# Point mutations at the interface of a minibinder with RsfS

The starting design was a 76-residue minibinder that lay against ribosomal silencing factor RsfS from Alphaproteobacteria, meeting it through its first two helices and the adjoining loops. All structures and effects on binding described here were computed, and none was tested by experiment.

Target sequence: MSDRILALTLTSLDQDKAEDVVSINLRGKSSMADHMVVCSGRSTRQVAAISEKLVERLKAELGVACKVEGKGQGDWVLIDTGDVVVHVFRPEVREFYQLEKMWMTPAAQA

Starting design: SLPVNPATAVAPSRWLLKRVKSRPIKSPKDKAQMRAMVNNWIGKYRALARATKSKKDRKALEEAIKILQELLKELQ

Backbone model:
Amino acid sequence: MSDRILALTLTSLDQDKAEDVVSINLRGKSSMADHMVVCSGRSTRQVAAISEKLVERLKAELGVACKVEGKGQGDWVLIDTGDVVVHVFRPEVREFYQLEKMWMTPAAQA
Amino acid sequence: SLPVNPATAVAPSRWLLKRVKSRPIKSPKDKAQMRAMVNNWIGKYRALARATKSKKDRKALEEAIKILQELLKELQ
């Protein structure tokens, strides 16, 4: 199921033109999730729109209900499907938190 | 200064605490990595709290710091 959630997530993000999409397989690295996905939207409106469409598509196509955090601000929206966790950031907020660098190789940090 | 909305700070911090409590991290390496990240965020939030003139924003940052400090206890 988490592989199907991941595949739909990546398709949805691409369709709504999310930028700098990074997918990290957490299996064998962390019990927090199977996959973490990080991406950017250029504005608070785009961050919100990307997030809303993803939640909608996950429910419609896979019957997955999500927990959503940060929806009202549009700086950082966190979408929790259980085994796939998606972070949609404005670019400057993404740089501030550097969340994905916990598990990424040094080359991906350049 | 970084363009981070302090109101954004609380909900993701609260989510992370709940997730770690429900899916405890057992690897000492993974705990150390998350402690390092969380300490970095606390430092940045403290800097923003000192710089802001808004009482509402300072309160949000202090709440997020409190939640992240509780998370650090879970990562011991």

The binder's first helix crossed a surface formed by the target's strand residues W76, L78, D80 and V85, and the loop after it ran beside target S31, M32 and D83. The second helix rested on a helical region of the target bearing F96, Y97, L99 and M102. Each mutant carried one mutation in the binder and was compared with the template, meaning the best design at that point.

## 1. R19E

R19E, in the first helix, scored far below the template. The arginine had formed a salt bridge with target D80 and hydrogen bonds to the backbone of target M32 and G82. Glutamate still touched M32, but it lost these polar interactions and placed a negative charge beside D80. Binder W15 also lost its hold on D80, so charge repulsion probably disturbed more than the mutated site.

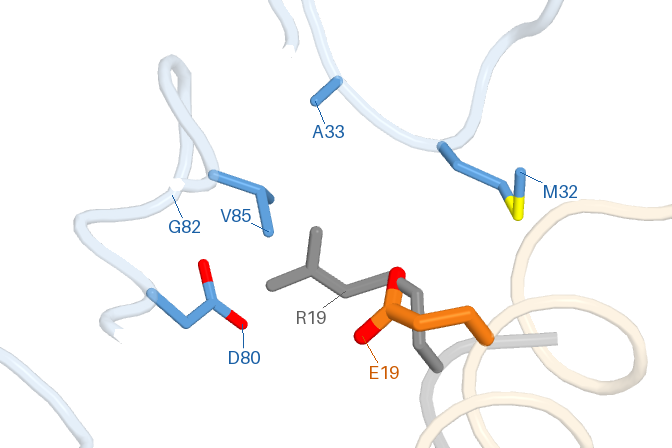
R19E is shown with the old side chain in gray, the new one in orange, and target M32, D80 and G82 among the residues in blue. The close-ups each come from a single predicted structure, whose polar contacts are dashed; the discussion ignores those that don't recur across predictions.

## 2. W41I

The predicted effect of W41I, in the second helix, was negative. Tryptophan had lain against target W76, Y97 and L99 and donated a hydrogen bond to the Y97 backbone. Isoleucine, smaller and without a side-chain donor, kept only the packing against Y97. Both the reach of the indole ring and its NH group may have mattered.

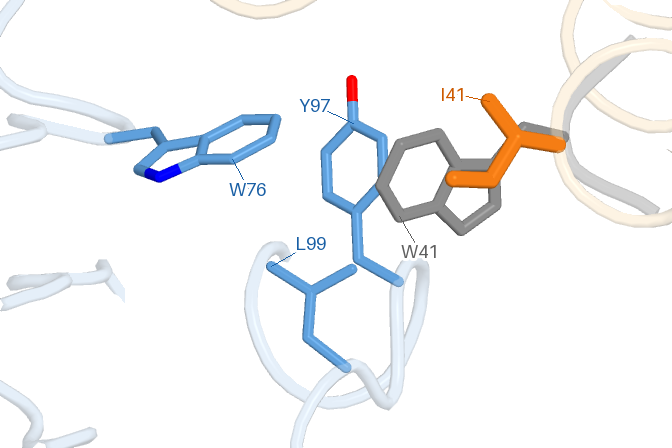
W41I is shown beside target W76, Y97 and L99.

## 3. R23Y

R23Y, in the loop between the helices, was predicted to weaken binding. Tyrosine stayed against target S31 and M32, but the salt bridge to target D83 disappeared, as did the hydrogen bonds to S31 and the G82 backbone. Packing by a neutral ring appeared to be a poor substitute for a positive charge at this acidic site.

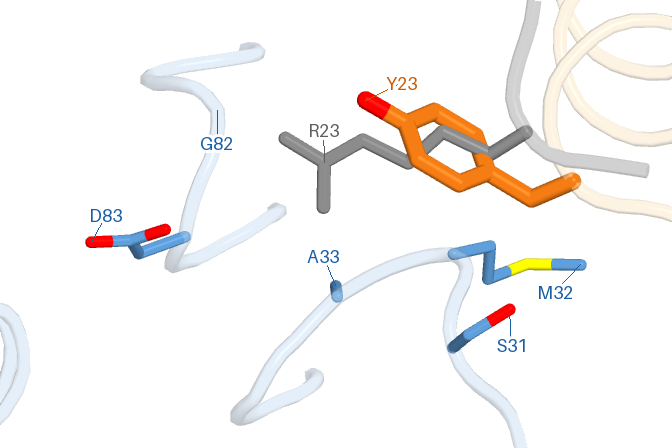
R23Y is shown with target S31, M32, G82 and D83.

## 4. M37W

M37W, in the second helix, had a strongly negative predicted effect. Tryptophan touched target L99 and M102 just as methionine had, so its own contacts did not explain the result. Nearby, however, binder W41 lost its contact with L99 and its hydrogen bond to target Y97, while binder N5 lost its bond to target D75. A rigid, bulky ring may have displaced its neighbours where a flexible chain had fitted.

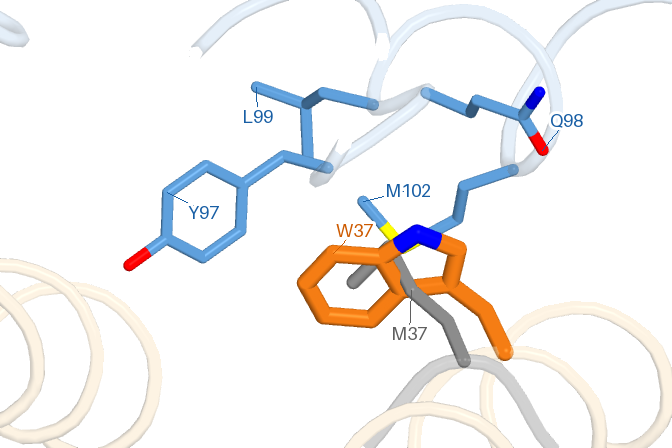
M37W is shown near target Y97, Q98, L99 and M102.

## 5. L48F

The L48F mutant scored below the template. At this second-helix position, leucine and phenylalanine each met target F96, so the larger side chain found no new partner. Binder V4 shifted from F96 to target D75 and Y97, and binder W41 lost contact with target W76. Crowding around F96 was one possible cause.

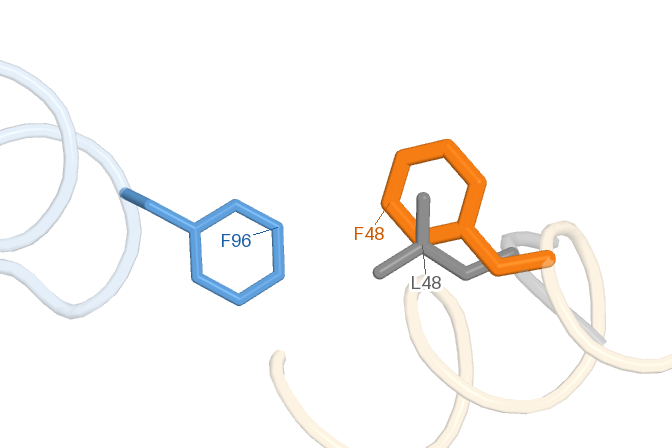
L48F is shown next to target F96.

## 6. Y45W

Y45W, also in the second helix, was predicted to weaken binding greatly. Tryptophan preserved the packing against target F96 and Y97 but not the tyrosine's hydrogen bond to Y97. The hydrogen bonds from binder W41 to Y97 and from binder N5 to target D75 were lost too. The site seemed to depend on the shape and hydroxyl group of tyrosine as well as its aromatic character.

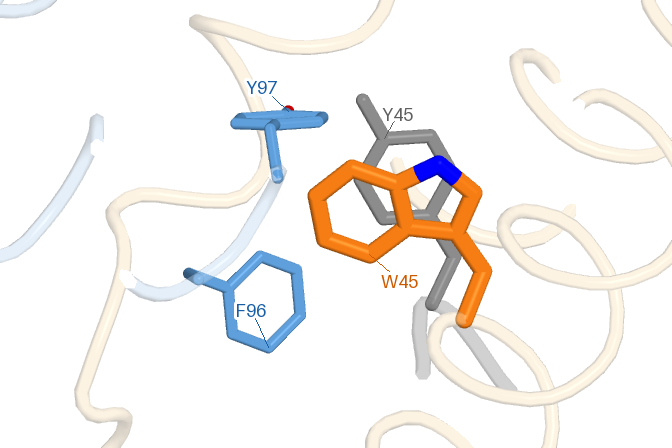
Y45W is shown against target F96 and Y97.

## 7. N5S

N5S, in the N-terminal loop, scored about level with the template and was not retained. The hydrogen bond to target D75 came from the binder's backbone and survived the change of side chain. Serine added a hydrogen bond to target Q73 without evident benefit, perhaps because water could satisfy the same groups.

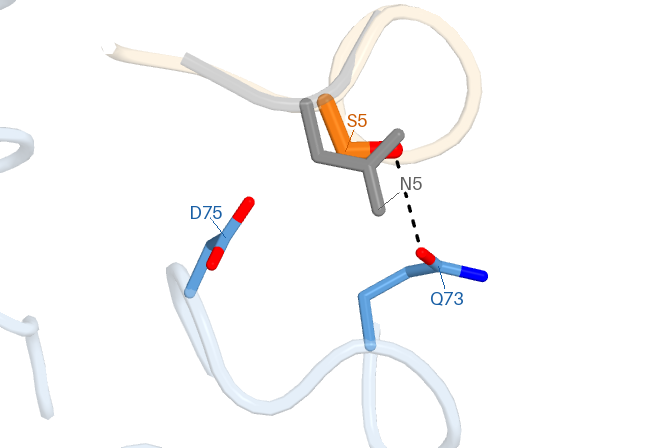
N5S is shown with target Q73 and D75.

## 8. Y45R

The predicted effect of Y45R was negative. Arginine remained against target F96 but neither packed against target Y97 nor bonded to it. The backbone of binder T8 and A9 gained hydrogen bonds to Y97, while binder W15 lost its contacts with target D80. Both replacements of Y45 thus removed its bond to Y97, suggesting a role for that bond, although each also altered other contacts.

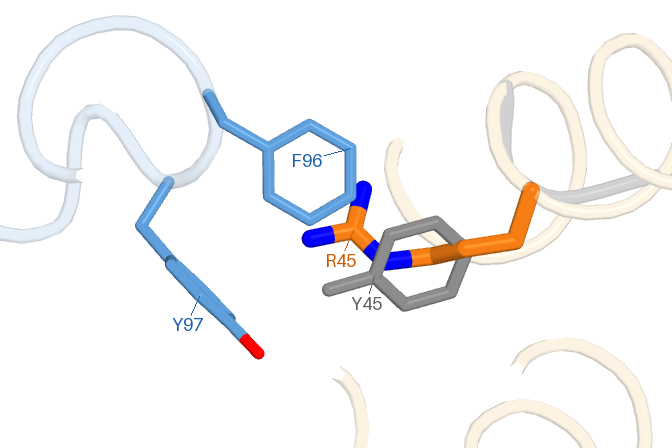
Y45R is shown with target F96 and Y97, the old binder being superimposed on the new pose.

## 9. T8Y

T8Y, early in the first helix, scored below the template. Threonine had packed against target D75 and hydrogen-bonded to it. The longer tyrosine made the same kinds of contact with target Q73 instead, and binder W41 parted from target W76. A short hydroxyl-bearing side chain appeared better matched to the distance to D75.

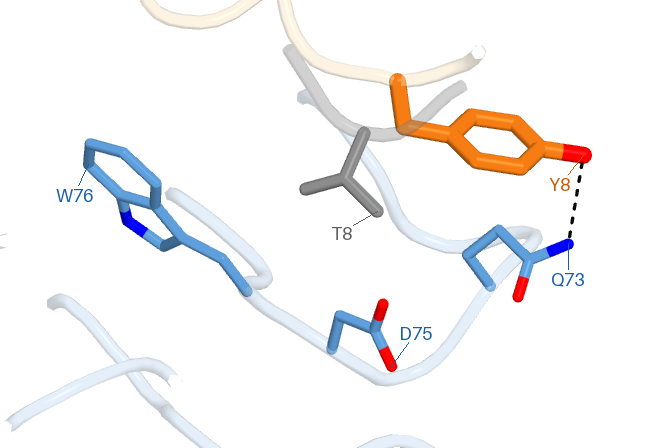
T8Y is shown beside target Q73, D75 and W76.

## 10. R23Q

R23Q was predicted to weaken binding. Glutamine kept only the packing against target S31, giving up the contact with target M32, the hydrogen bonds to S31 and G82, and the salt bridge with D83. Since neither an aromatic nor a neutral polar residue matched it, arginine probably suited this loop position through its combination of length and charge.

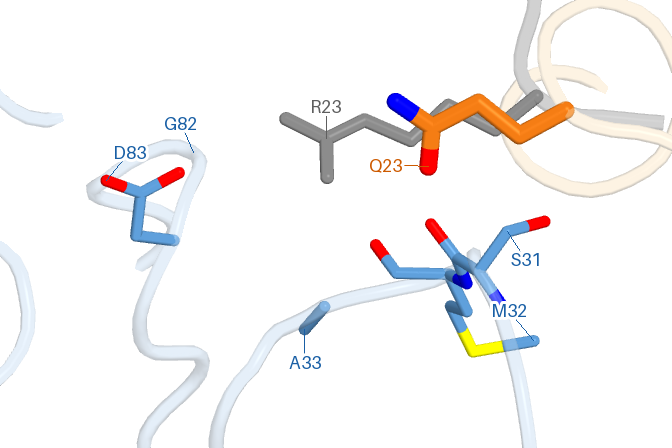
R23Q is shown near target S31, M32, G82 and D83.

## 11. W15F

W15F, in the first helix, scored far below the template. Phenylalanine still lay on target L78, D80 and V85, but it no longer reached M32 or E69 and could not donate the indole's hydrogen bond to D80. Binder L16 also lost contact with M32. The large penalty for so conservative a mutation suggested that ring size, the donor group or both were important.

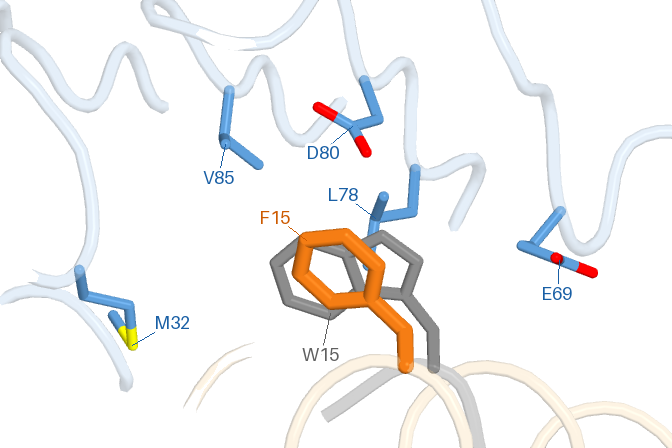
W15F is shown with target M32, E69, L78, D80 and V85.

## 12. L16F

L16F, in the first helix, scored above the template and was carried forward. Leucine had touched only target M32, whereas phenylalanine also reached target W76 and L99. The ring probably filled hydrophobic space between the target's loop, strand and helix that leucine had left open, and it did so without loss of contacts elsewhere.

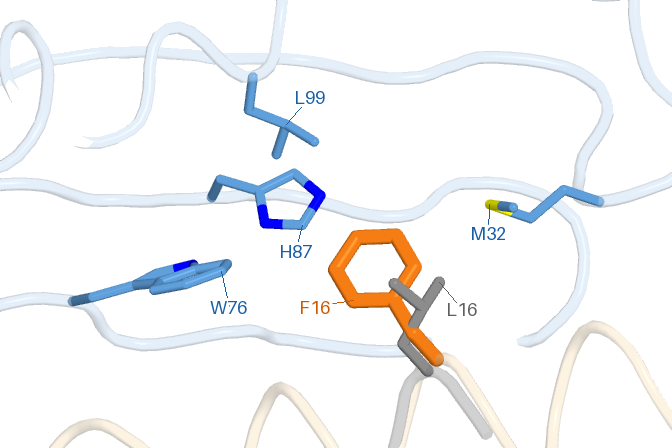
L16F is shown among target M32, W76, H87 and L99.

## 13. A7K

A7K, made on the template containing L16F, had an essentially neutral predicted effect and was not kept. Alanine and lysine both touched target Q73 from the beginning of the first helix. The added amine formed no salt bridge or hydrogen bond, which may explain why the extra length and charge made little difference.

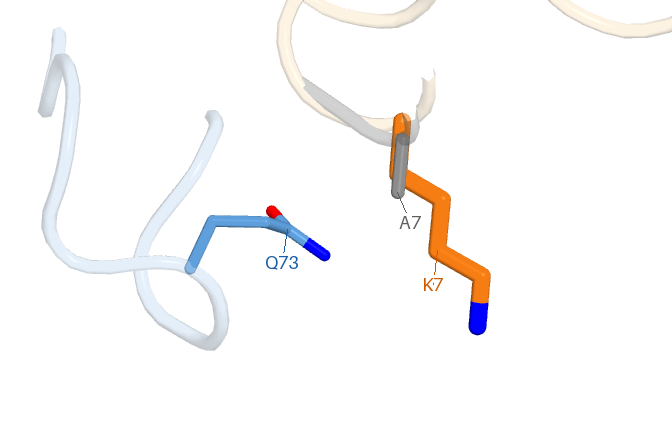
A7K is shown next to target Q73.

## 14. V20M

V20M, late in the first helix, left predicted binding about the same, and the template kept valine. Methionine turned a glancing contact with target M32 into fuller packing. Meanwhile, binder R23 exchanged its packing against target S31 for a hydrogen bond to that residue's backbone. Binder W15, F16 and R19 already bordered M32, so further coverage may have had little to add.

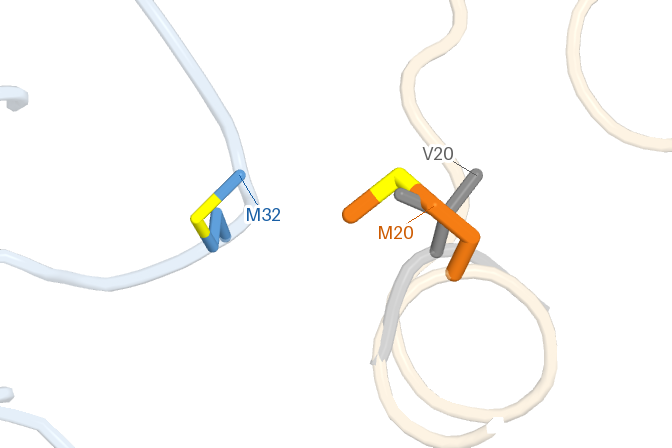
V20M is shown beside target M32.

## 15. F16K

F16K had a strongly negative predicted effect. The mutant could not be placed reliably on the target, so no contacts could be assigned to the lysine. Phenylalanine had been surrounded by target M32, W76 and L99, and the cost of burying a charge among these nonpolar side chains was a plausible explanation. That reading also agreed with the gain from L16F.

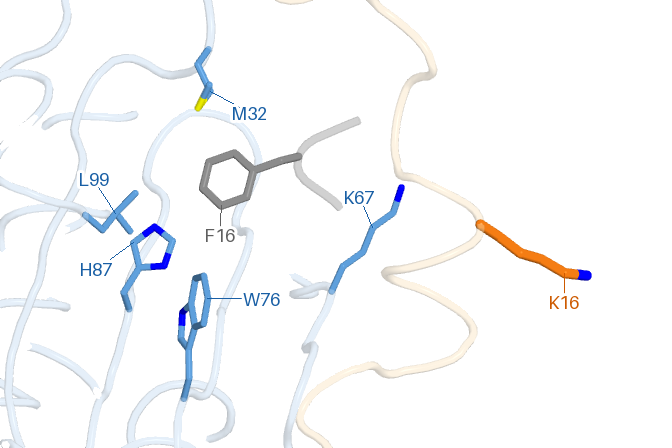
F16K is shown with target M32, K67, W76, H87 and L99, the mutant being superimposed on the template's pose.

## 16. D30E

D30E, early in the second helix, was predicted to strengthen binding, and this mutant became the template. Aspartate had only grazed target K29 and S30. Glutamate formed hydrogen bonds to target S30 and W103 and packed against S30 and M102, while binder V20 settled against target M32. Because the charge was unchanged, the gain most likely came from the extra methylene group bringing the carboxylate within bonding distance.

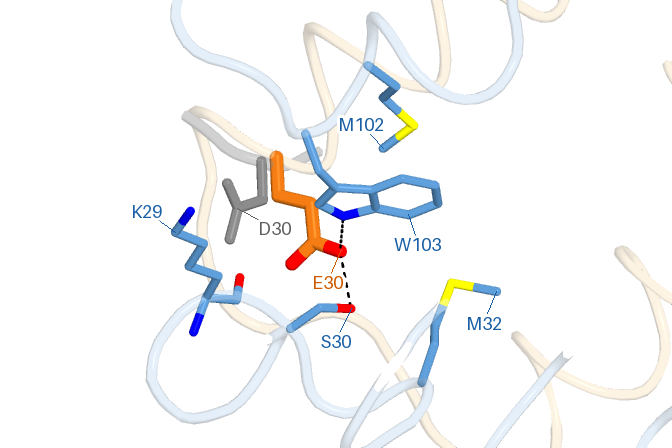
D30E is shown with target K29, S30, M102 and W103.

## 17. P12L

P12L, in the first helix, scored above the template containing L16F and D30E, and was retained. Leucine kept the proline's contact with target W76 and extended to target Y97. Binder A11 also came against W76, although binder F16 and W41 lost contact with it and binder W15 left target E69. Leucine may have fitted better between the aromatic residues, and removing proline may also have favored the helix, but these effects could not be separated.

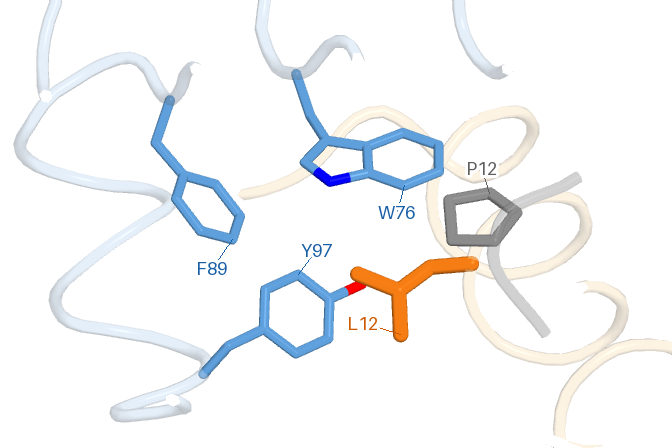
P12L is shown near target W76, F89 and Y97.

## The final design and the preferences of RsfS

The best design combined L16F, D30E and P12L. It scored far above the starting design, and its interface was predicted with confidence.

Final design: SLPVNPATAVALSRWFLKRVKSRPIKSPKEKAQMRAMVNNWIGKYRALARATKSKKDRKALEEAIKILQELLKELQ

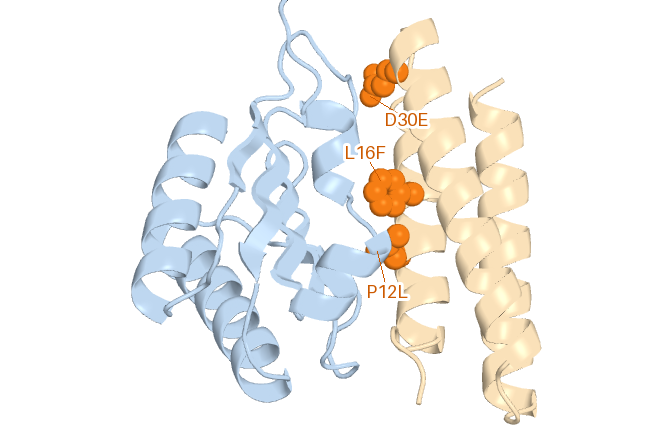
The final complex is shown with the target in pale blue, the binder in pale orange, and the side chains changed by P12L, L16F and D30E as orange spheres.

The predictions favored a hydrophobic centre with closely matched side chains. In the binder's first helix, this meant leucine at position 12 against target W76 and Y97, tryptophan at 15 lying on the strands and bonding to target D80, and phenylalanine at 16 between target M32 and L99. In the second helix, it meant tryptophan at 41 and tyrosine at 45, each both packing against target Y97 and bonding to it, flanked by the slimmer methionine at 37 and leucine at 48.

Around this centre, the predictions favored polar residues of suitable charge and length: arginines at binder positions 19 and 23 for target D80 and D83, threonine at 8 for target D75, and glutamate at 30 for target S30 and W103. Binder positions 5, 7 and 20 tolerated the substitutions tried without clear gain. The predictions disfavored a negative charge at 19, neutral residues at 23, lysine at 16, smaller side chains at 15 and 41, either replacement at 45, and bulky rings at 8, 37 and 48. Larger side chains were predicted to help where they reached new partners while keeping the position's main existing contact.